Designing a nanobody against an anti-sigma factor antagonist

The target is an anti-sigma factor antagonist from Eubacteriales, possibly a single domain of the full protein. Its site is almost entirely helical and mixes hydrophobic side chains with polar and charged ones.

Target sequence: MPVETQLNVKTRDAGGKTLIFDLSGDLTRQGEEEMISSYTLASRRGTIKFIYNFARVGDINSTGIAILIGIISEARKSNNQKIIVCNLNPHYEKVFKMVGLPKYIEIVSEEKQALEDRV

Starting nanobody: QVQLVESGGGSVQAGGSLRLSCAASGNTSNIYLMGWFRQGPGKEREGVASIHTDDSATYYTDSVKGRFTISQDNAKNTIYLQMNSLKPEDTAMYFCAGLVQLRRGGGFPSYKLYWGRGTQVTVSS

Modelled complex:
């Protein structure tokens, strides 16, 4: 049974009320508190553009998907918040599409696209 | 709690058709999306099709577009997957999934993805 890696969230301020969330480890139940608290703090501090970088994320299970959906649902209450996901591997990109996430968030290949694309 | 029960799986020759059903029971008023995932031998589980319960918007993975159709009957809390022009590569265990908003007082919204037990689809040449 593979050992589950603790989720860690580090943030980088990209200016313009844009925050990059560098995720590492596994997005599962154990990551819920860190995911929610980092989003909530950023939202209270006026972040409008939330870029979630999945480059160092290992496993994502159904609880991890549900955590992300909760964040998306909360962000939609704000009307002006955007969530962008980048560096998602092809397997999880398909999963995100199947649960309907592109209706609510933008999925791009790389962080550069998330920072430069204003549409 | 929500329970999801699939039916309609079986064996069919290539080019044939099958229709899967997934009935939801329990606290179904908070289901926002239902869909189908599949897992072939030695493969990771992949999404096939999904439908939003409120506006019936659908999504399909590219490999099934034009061949599979997802639909819902809200009066019966049931979704269907009509699978036409089946190919051997469609062989997999097919799982129903439901995205449910959990009830809790105030605070941050909470969601859970429920899974059925799966139904086997086998397509032979």
């Amino acid at each position: 049974m593979p050992v589950e890696t603790q989720l860690n969230v580090k943030t980088r301020d990209a200016g313009g009320k844009t925050l990059i969330f560098d995720l590492s480890g596994d997005l599962t139940r154990q990551g819920e508190e860190e995911m929610i608290s980092s989003y909530t703090l950023a939202s209270r501090r006026g972040t409008i553009k939330f870029i979630y970088n999945f480059a160092r994320v290992g496993d994502i299970n159904s609880t991890g998907i549900a955590i992300l959906i909760g964040i998306i649902s909360e962000a939609r209450k704000s009307n002006n918040q955007k969530i962008i996901v980048c560096n998602l591997n092809p397997h999880y990109e398909k999963v995100f599409k199947m649960v309907g996430l592109p209706k609510y968030i933008e999925i791009v290949s790389e962080e550069k696209q998330a920072l430069e694309d204003r549409v | 709690q929500v329970q999801l029960v699939e039916s309609g799986g079986g064996s069919v020759q290539a080019g044939g058709s099958l229709r899967l059903s997934c009935a939801a029971s329990g606290n179904t008023s908070n289901i926002y999306l239902m869909g189908w995932f599949r897992q072939g031998p030695g493969k990771e589980r992949e999404g096939v099709a999904s439908i939003h319960t409120d506006d019936s918007a659908t999504y399909y993975t590219d490999s099934v577009k034009g061949r599979f159709t997802i639909s819902q009957d809200n009066a019966k809390n049931t979704i269907y997957l009509q699978m036409n022009s089946l190919k051997p590569e469609d062989t997999a265990m097919y799982f129903c999934a439901g995205l449910v908003q959990l009830r809790r007082g105030g605070g941050f919204p909470s969601y859970k993805l429920y899974w059925g037990r799966g139904t086997q689809v086998t397509v032979s040449s």

The site draws on three stretches of the target: E32 to T40, S62 to K77, and K97 to Y104, where G100 lies in a loop. Residues are numbered sequentially along each chain, with no antibody numbering scheme. All structures and binding effects here are computed and would need experiments to confirm them. Each candidate makes one mutation in the nanobody and is compared with the baseline, the best design up to that point.

The first candidate is F108L, in CDR3. The nanobody's F108 packs against target I36, Y39, G70, I71 and E74. Might this variant be expected to bind more poorly?

Prediction: Yes, poorer binding is expected. The variant has no reliable placement on the target. Leucine is hydrophobic but may be too small to replace a ring that spans two helical stretches.

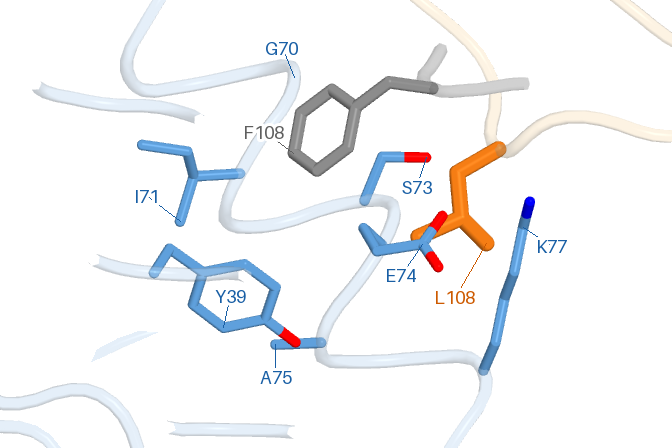
F108L overlaid on the earlier design's pose near target Y39, I71 and E74, with the old side chain gray, the new one orange and target residues blue. The close-ups each come from a single predicted structure, whose polar contacts are dashed; the discussion ignores those that don't recur across predictions.

P109H changes the neighboring CDR3 proline, which rests on target S73 and E74. Is it a predicted upgrade or downgrade for binding?

Prediction: A downgrade. The binding geometry becomes uncertain. Proline restricts the backbone, and losing it may loosen this part of the loop.

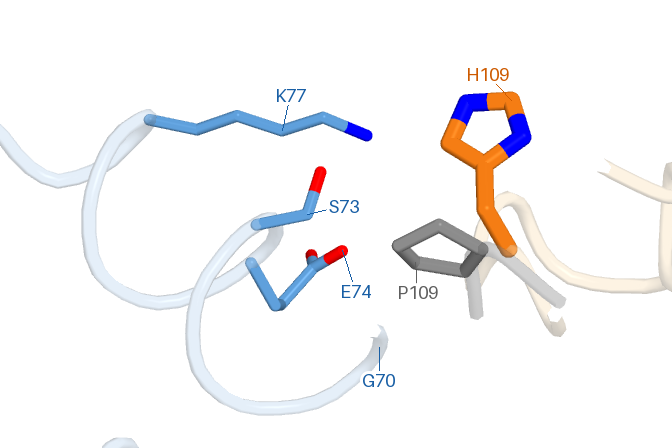
P109H beside target S73, E74 and K77.

F108Y adds a hydroxyl to the ring lying against target I36, Y39 and I71. Does it improve modelled complementarity?

Prediction: No, binding worsens. No dependable pose emerges. The hydroxyl may lack room or a hydrogen-bonding partner in this largely hydrophobic patch.

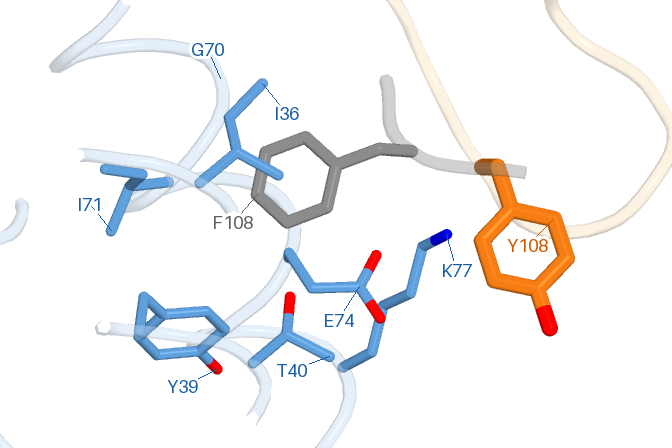
F108Y overlaid on the earlier design's pose, with target I36, Y39 and I71.

S50I alters a CDR2 serine that touches target M98 and hydrogen bonds to its backbone. Would its expected binding differ from the baseline's?

Prediction: Yes, it should be weaker. The nanobody's position is poorly defined. Isoleucine cannot make the serine's hydrogen bond, and its bulk may crowd the target backbone.

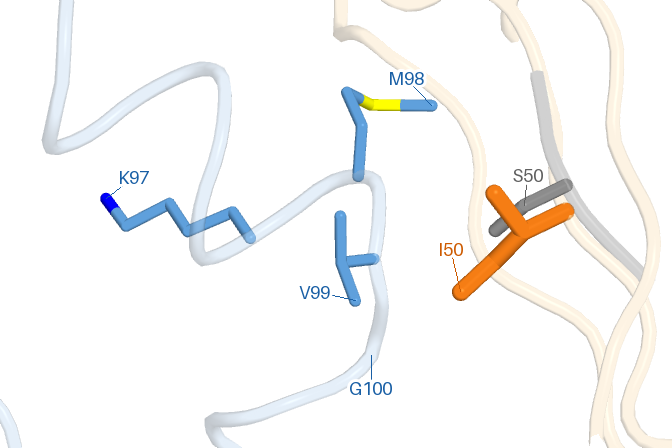
S50I beside target K97, M98 and V99.

F108Q puts a flexible amide in place of the ring that meets target I36, Y39 and I71. Might it be expected to bind less well?

Prediction: Yes, it should bind less well. Its contacts cannot be assigned with confidence. A polar side chain is probably a poor cover for these nonpolar surfaces.

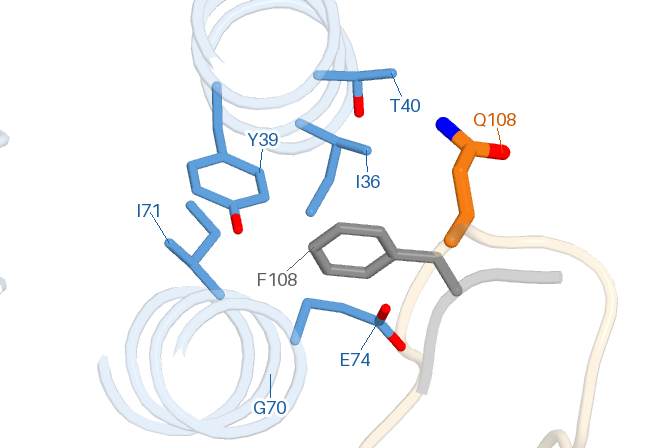
F108Q among target I36, Y39, I71 and E74.

P109L offers leucine where proline meets target S73 and E74. Is the expected effect on binding an upgrade or a downgrade?

Prediction: A downgrade, again without a trustworthy pose. Polar and hydrophobic replacements both fare worse, suggesting that proline's compact shape or backbone constraint is what counts.

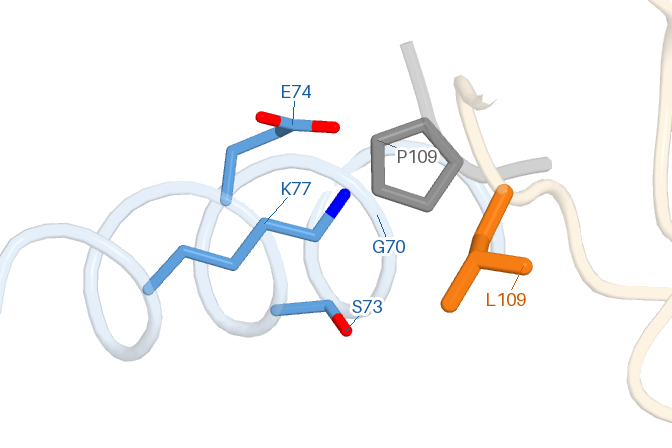
P109L near target G70, S73 and E74.

S50M swaps the serine bonded to the backbone of target M98 for a long, flexible side chain. Does the predicted fit improve?

Prediction: No, binding worsens. The complex settles into no clear arrangement. Flexibility apparently does not make up for the extra size and missing hydroxyl.

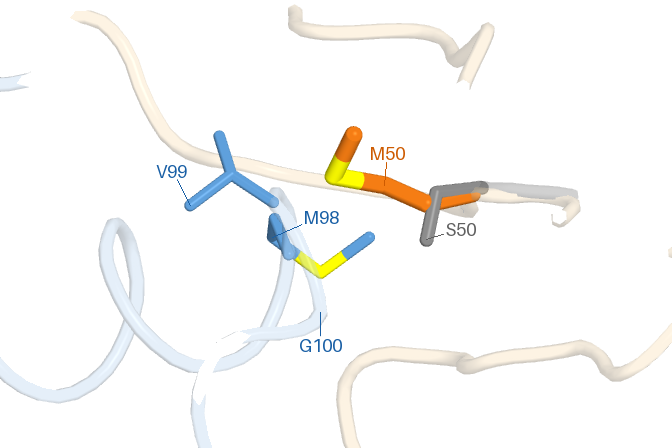
S50M overlaid on the earlier design's pose, next to target M98, V99 and G100.

S50Y places a hydroxyl-bearing ring at that same contact with target M98. Would it be expected to bind any differently from the baseline?

Prediction: Yes, more weakly. This pose is also unreliable. Tyrosine holds its hydroxyl much farther out than serine does, and all three replacements are larger, so space is probably tight.

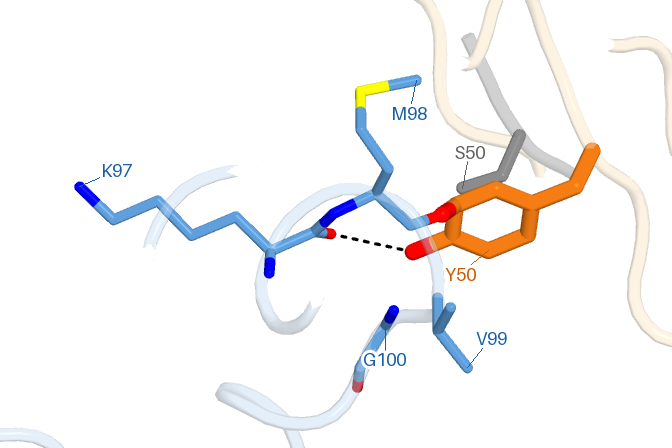
S50Y with target K97, M98 and G100.

S110R changes a CDR3 serine that has no consistent contact with the target. Might poorer binding be expected?

Prediction: No; it should bind better, and S110R joins the baseline. The arginine forms a salt bridge with target E32. That may contribute, although this comparison cannot separate charge from other effects of replacing serine.

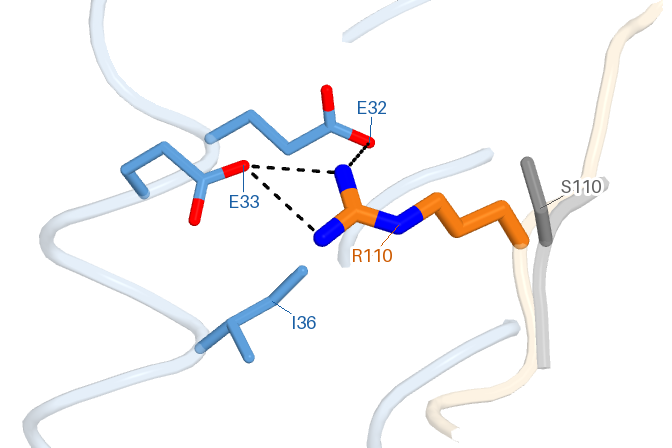
S110R near target E32, E33 and I36.

F108I brings a branched side chain to the ring's place against target I36, Y39, G70, I71 and E74. Is this a predicted upgrade or downgrade?

Prediction: A downgrade. Isoleucine reaches the same target residues, but the nanobody's P109 loses its packing on target S73 and E74. The different shape may shift the adjoining loop.

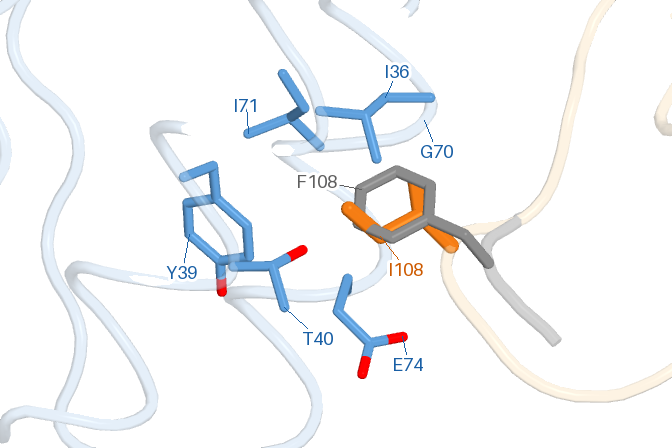
F108I among target I36, Y39, G70 and I71.

A57T enlarges a CDR2 alanine that only grazes target K103. Does it improve the interface in the model?

Prediction: Yes, binding improves, and A57T is kept. Threonine also just brushes target K103, so the contacts do not explain the gain.

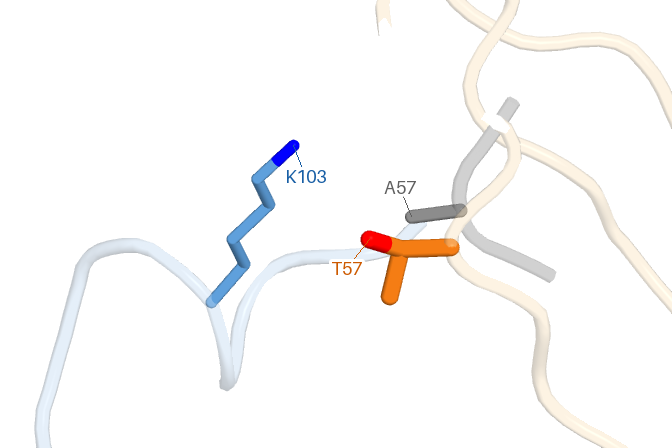
A57T beside target K103.

F108Y is now made in a baseline carrying S110R and A57T, where the phenylalanine still packs on target I36, Y39, G70, I71 and E74. Would expected binding change?

Prediction: Yes, it should be far weaker. No credible pose is found. The added hydroxyl seems to suit this patch poorly in both backgrounds.

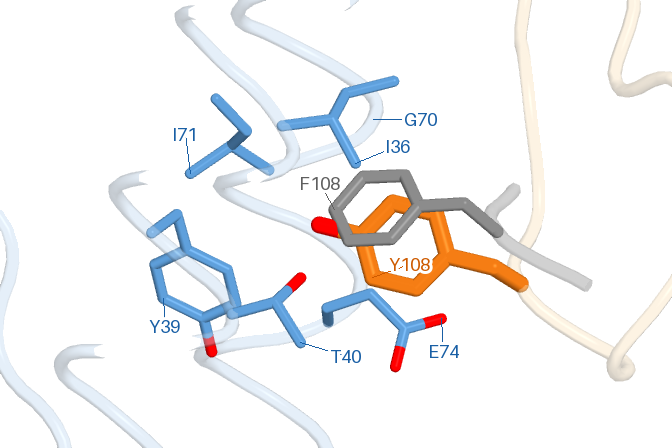
F108Y with target I36, Y39, T40 and I71.

L113F replaces a CDR3 leucine that packs only on target S62. Might this variant be expected to bind more poorly?

Prediction: No; it should bind far better, and it becomes the baseline. The ring keeps target S62 and adds I65, A66, I69 and V99, although the nanobody's P109 loses a contact with target G70. Phenylalanine probably covers hydrophobic surface that leucine leaves unused.

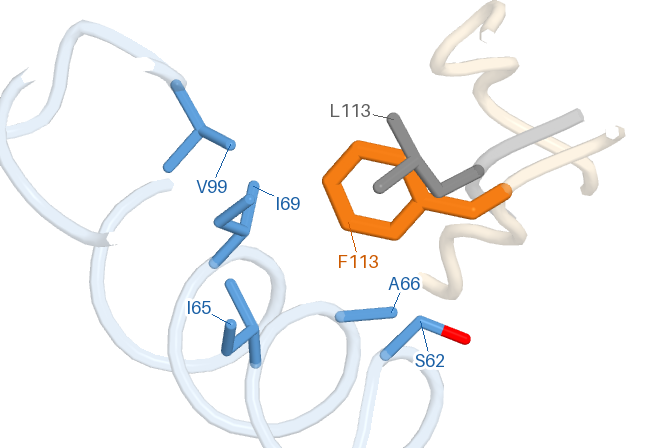
L113F with target S62, I65, A66, I69 and V99.

R110V substitutes a short, nonpolar side chain for the arginine paired with target E32. For predicted binding, is it an upgrade or a downgrade?

Prediction: Neither; a sideways move, so arginine stays. Valine makes no lasting target contact, and the nanobody's F113 loses target A66. The salt bridge thus looks dispensable and may not explain the earlier gain over serine.

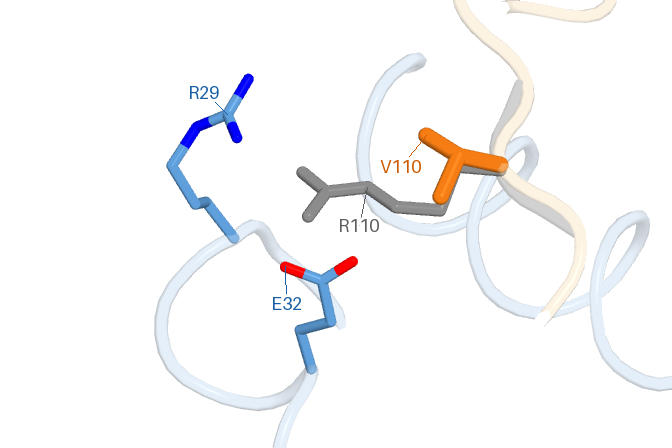
R110V near target R29 and E32.

L33I moves the branch point of a CDR1 leucine that packs on target V99. Does modelled complementarity improve?

Prediction: No, binding worsens. Isoleucine makes only glancing contact with target V99. Leucine's shape probably presents its nonpolar tip to the valine more effectively.

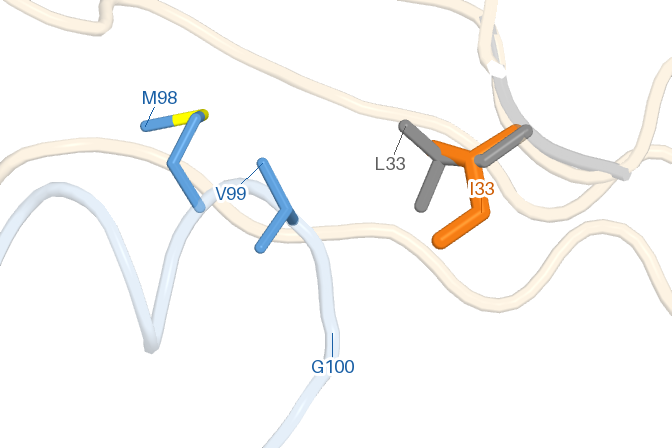
L33I beside target M98, V99 and G100.

F108L returns, this time with S110R, A57T and L113F present and the original ring on target I36, Y39, G70, I71 and E74. Would it be expected to bind differently from this baseline?

Prediction: Yes, more weakly. Leucine loses target G70 while keeping the others, and a new contact between the nanobody's W115 and target S62 does not compensate. A flat ring may lie better against the surface that glycine leaves open.

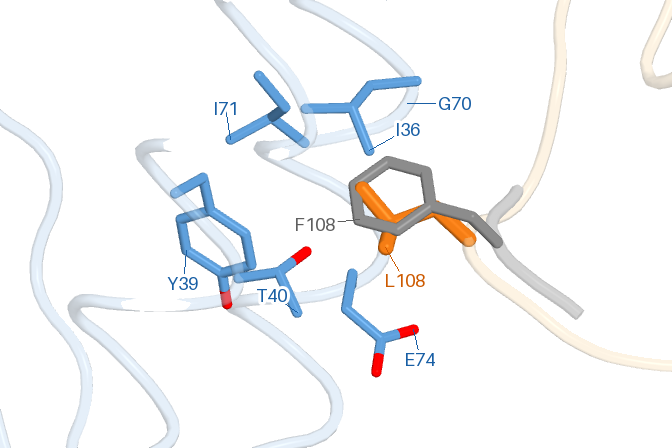
F108L among target I36, Y39, G70 and I71.

L99I reshapes a CDR3 leucine that packs on target I69. Might weaker binding be expected?

Prediction: No; it should bind better, and L99I is carried forward. Isoleucine touches both target I69 and V99. The nanobody's Y32, in CDR1, now packs on target I69 and hydrogen bonds to the backbone of target V99 and G100, while its F113 gives up target I69. The gain probably reflects this wider repacking.

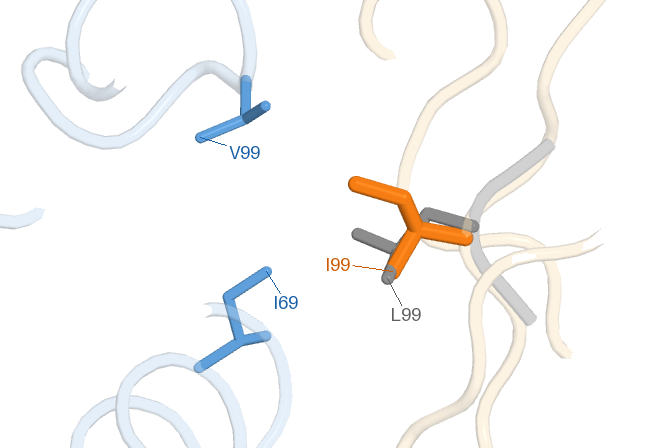
L99I with target I69 and V99.

L33Q introduces an amide where the CDR1 leucine packs on target V99. Is the expected result an upgrade or a downgrade?

Prediction: A downgrade. Glutamine packs on target V99 and hydrogen bonds to its backbone. However, the nanobody's Y32 loses its bonds to the backbone of target V99 and G100, and its Y59 loses one to that of target G100. The amide appears to disrupt more than it adds.

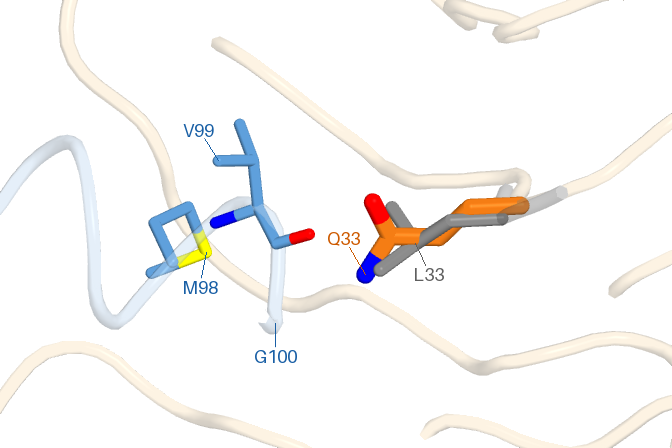
L33Q next to target M98, V99 and G100.

The best design overall carries A57T, L99I, S110R and L113F. It is predicted to bind far better than the starting nanobody, with a confidently modelled interface.

Final nanobody: QVQLVESGGGSVQAGGSLRLSCAASGNTSNIYLMGWFRQGPGKEREGVASIHTDDSTTYYTDSVKGRFTISQDNAKNTIYLQMNSLKPEDTAMYFCAGIVQLRRGGGFPRYKFYWGRGTQVTVSS

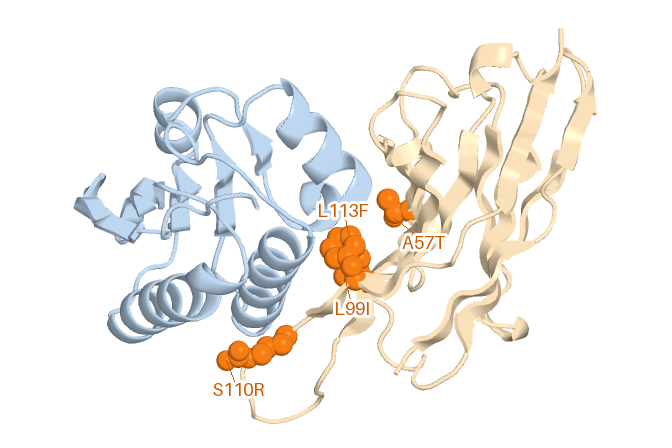
The final complex, with the target pale blue, the nanobody pale orange and side chains that differ from the start as orange spheres.

The predictions favor closely fitted hydrophobic side chains in CDR3. The nanobody's position 108 prefers phenylalanine against target I36, Y39, G70 and I71, followed by proline at 109 against target S73 and E74. Phenylalanine at 113, against target S62, I65 and V99, gives the largest predicted gain, and isoleucine at 99 suits target I69 and V99. The nanobody's Y111, never varied, also packs along the helix and hydrogen bonds to target S73.

Around target M98 to K103, the predictions favor a small serine at nanobody position 50, leucine at 33, and preserving the backbone hydrogen bonds made by the nanobody's Y32 and Y59. Its D54 and D55 form salt bridges with target K103, though their importance is untested. Threonine is preferred to alanine at 57 for unclear reasons, and arginine and valine serve about equally at 110.

The changes to avoid, on these predictions, are smaller or more polar side chains at nanobody position 108, loss of proline at 109, bulk at 50, and a new hydrogen bond at 33 that comes at the expense of its neighbors' bonds.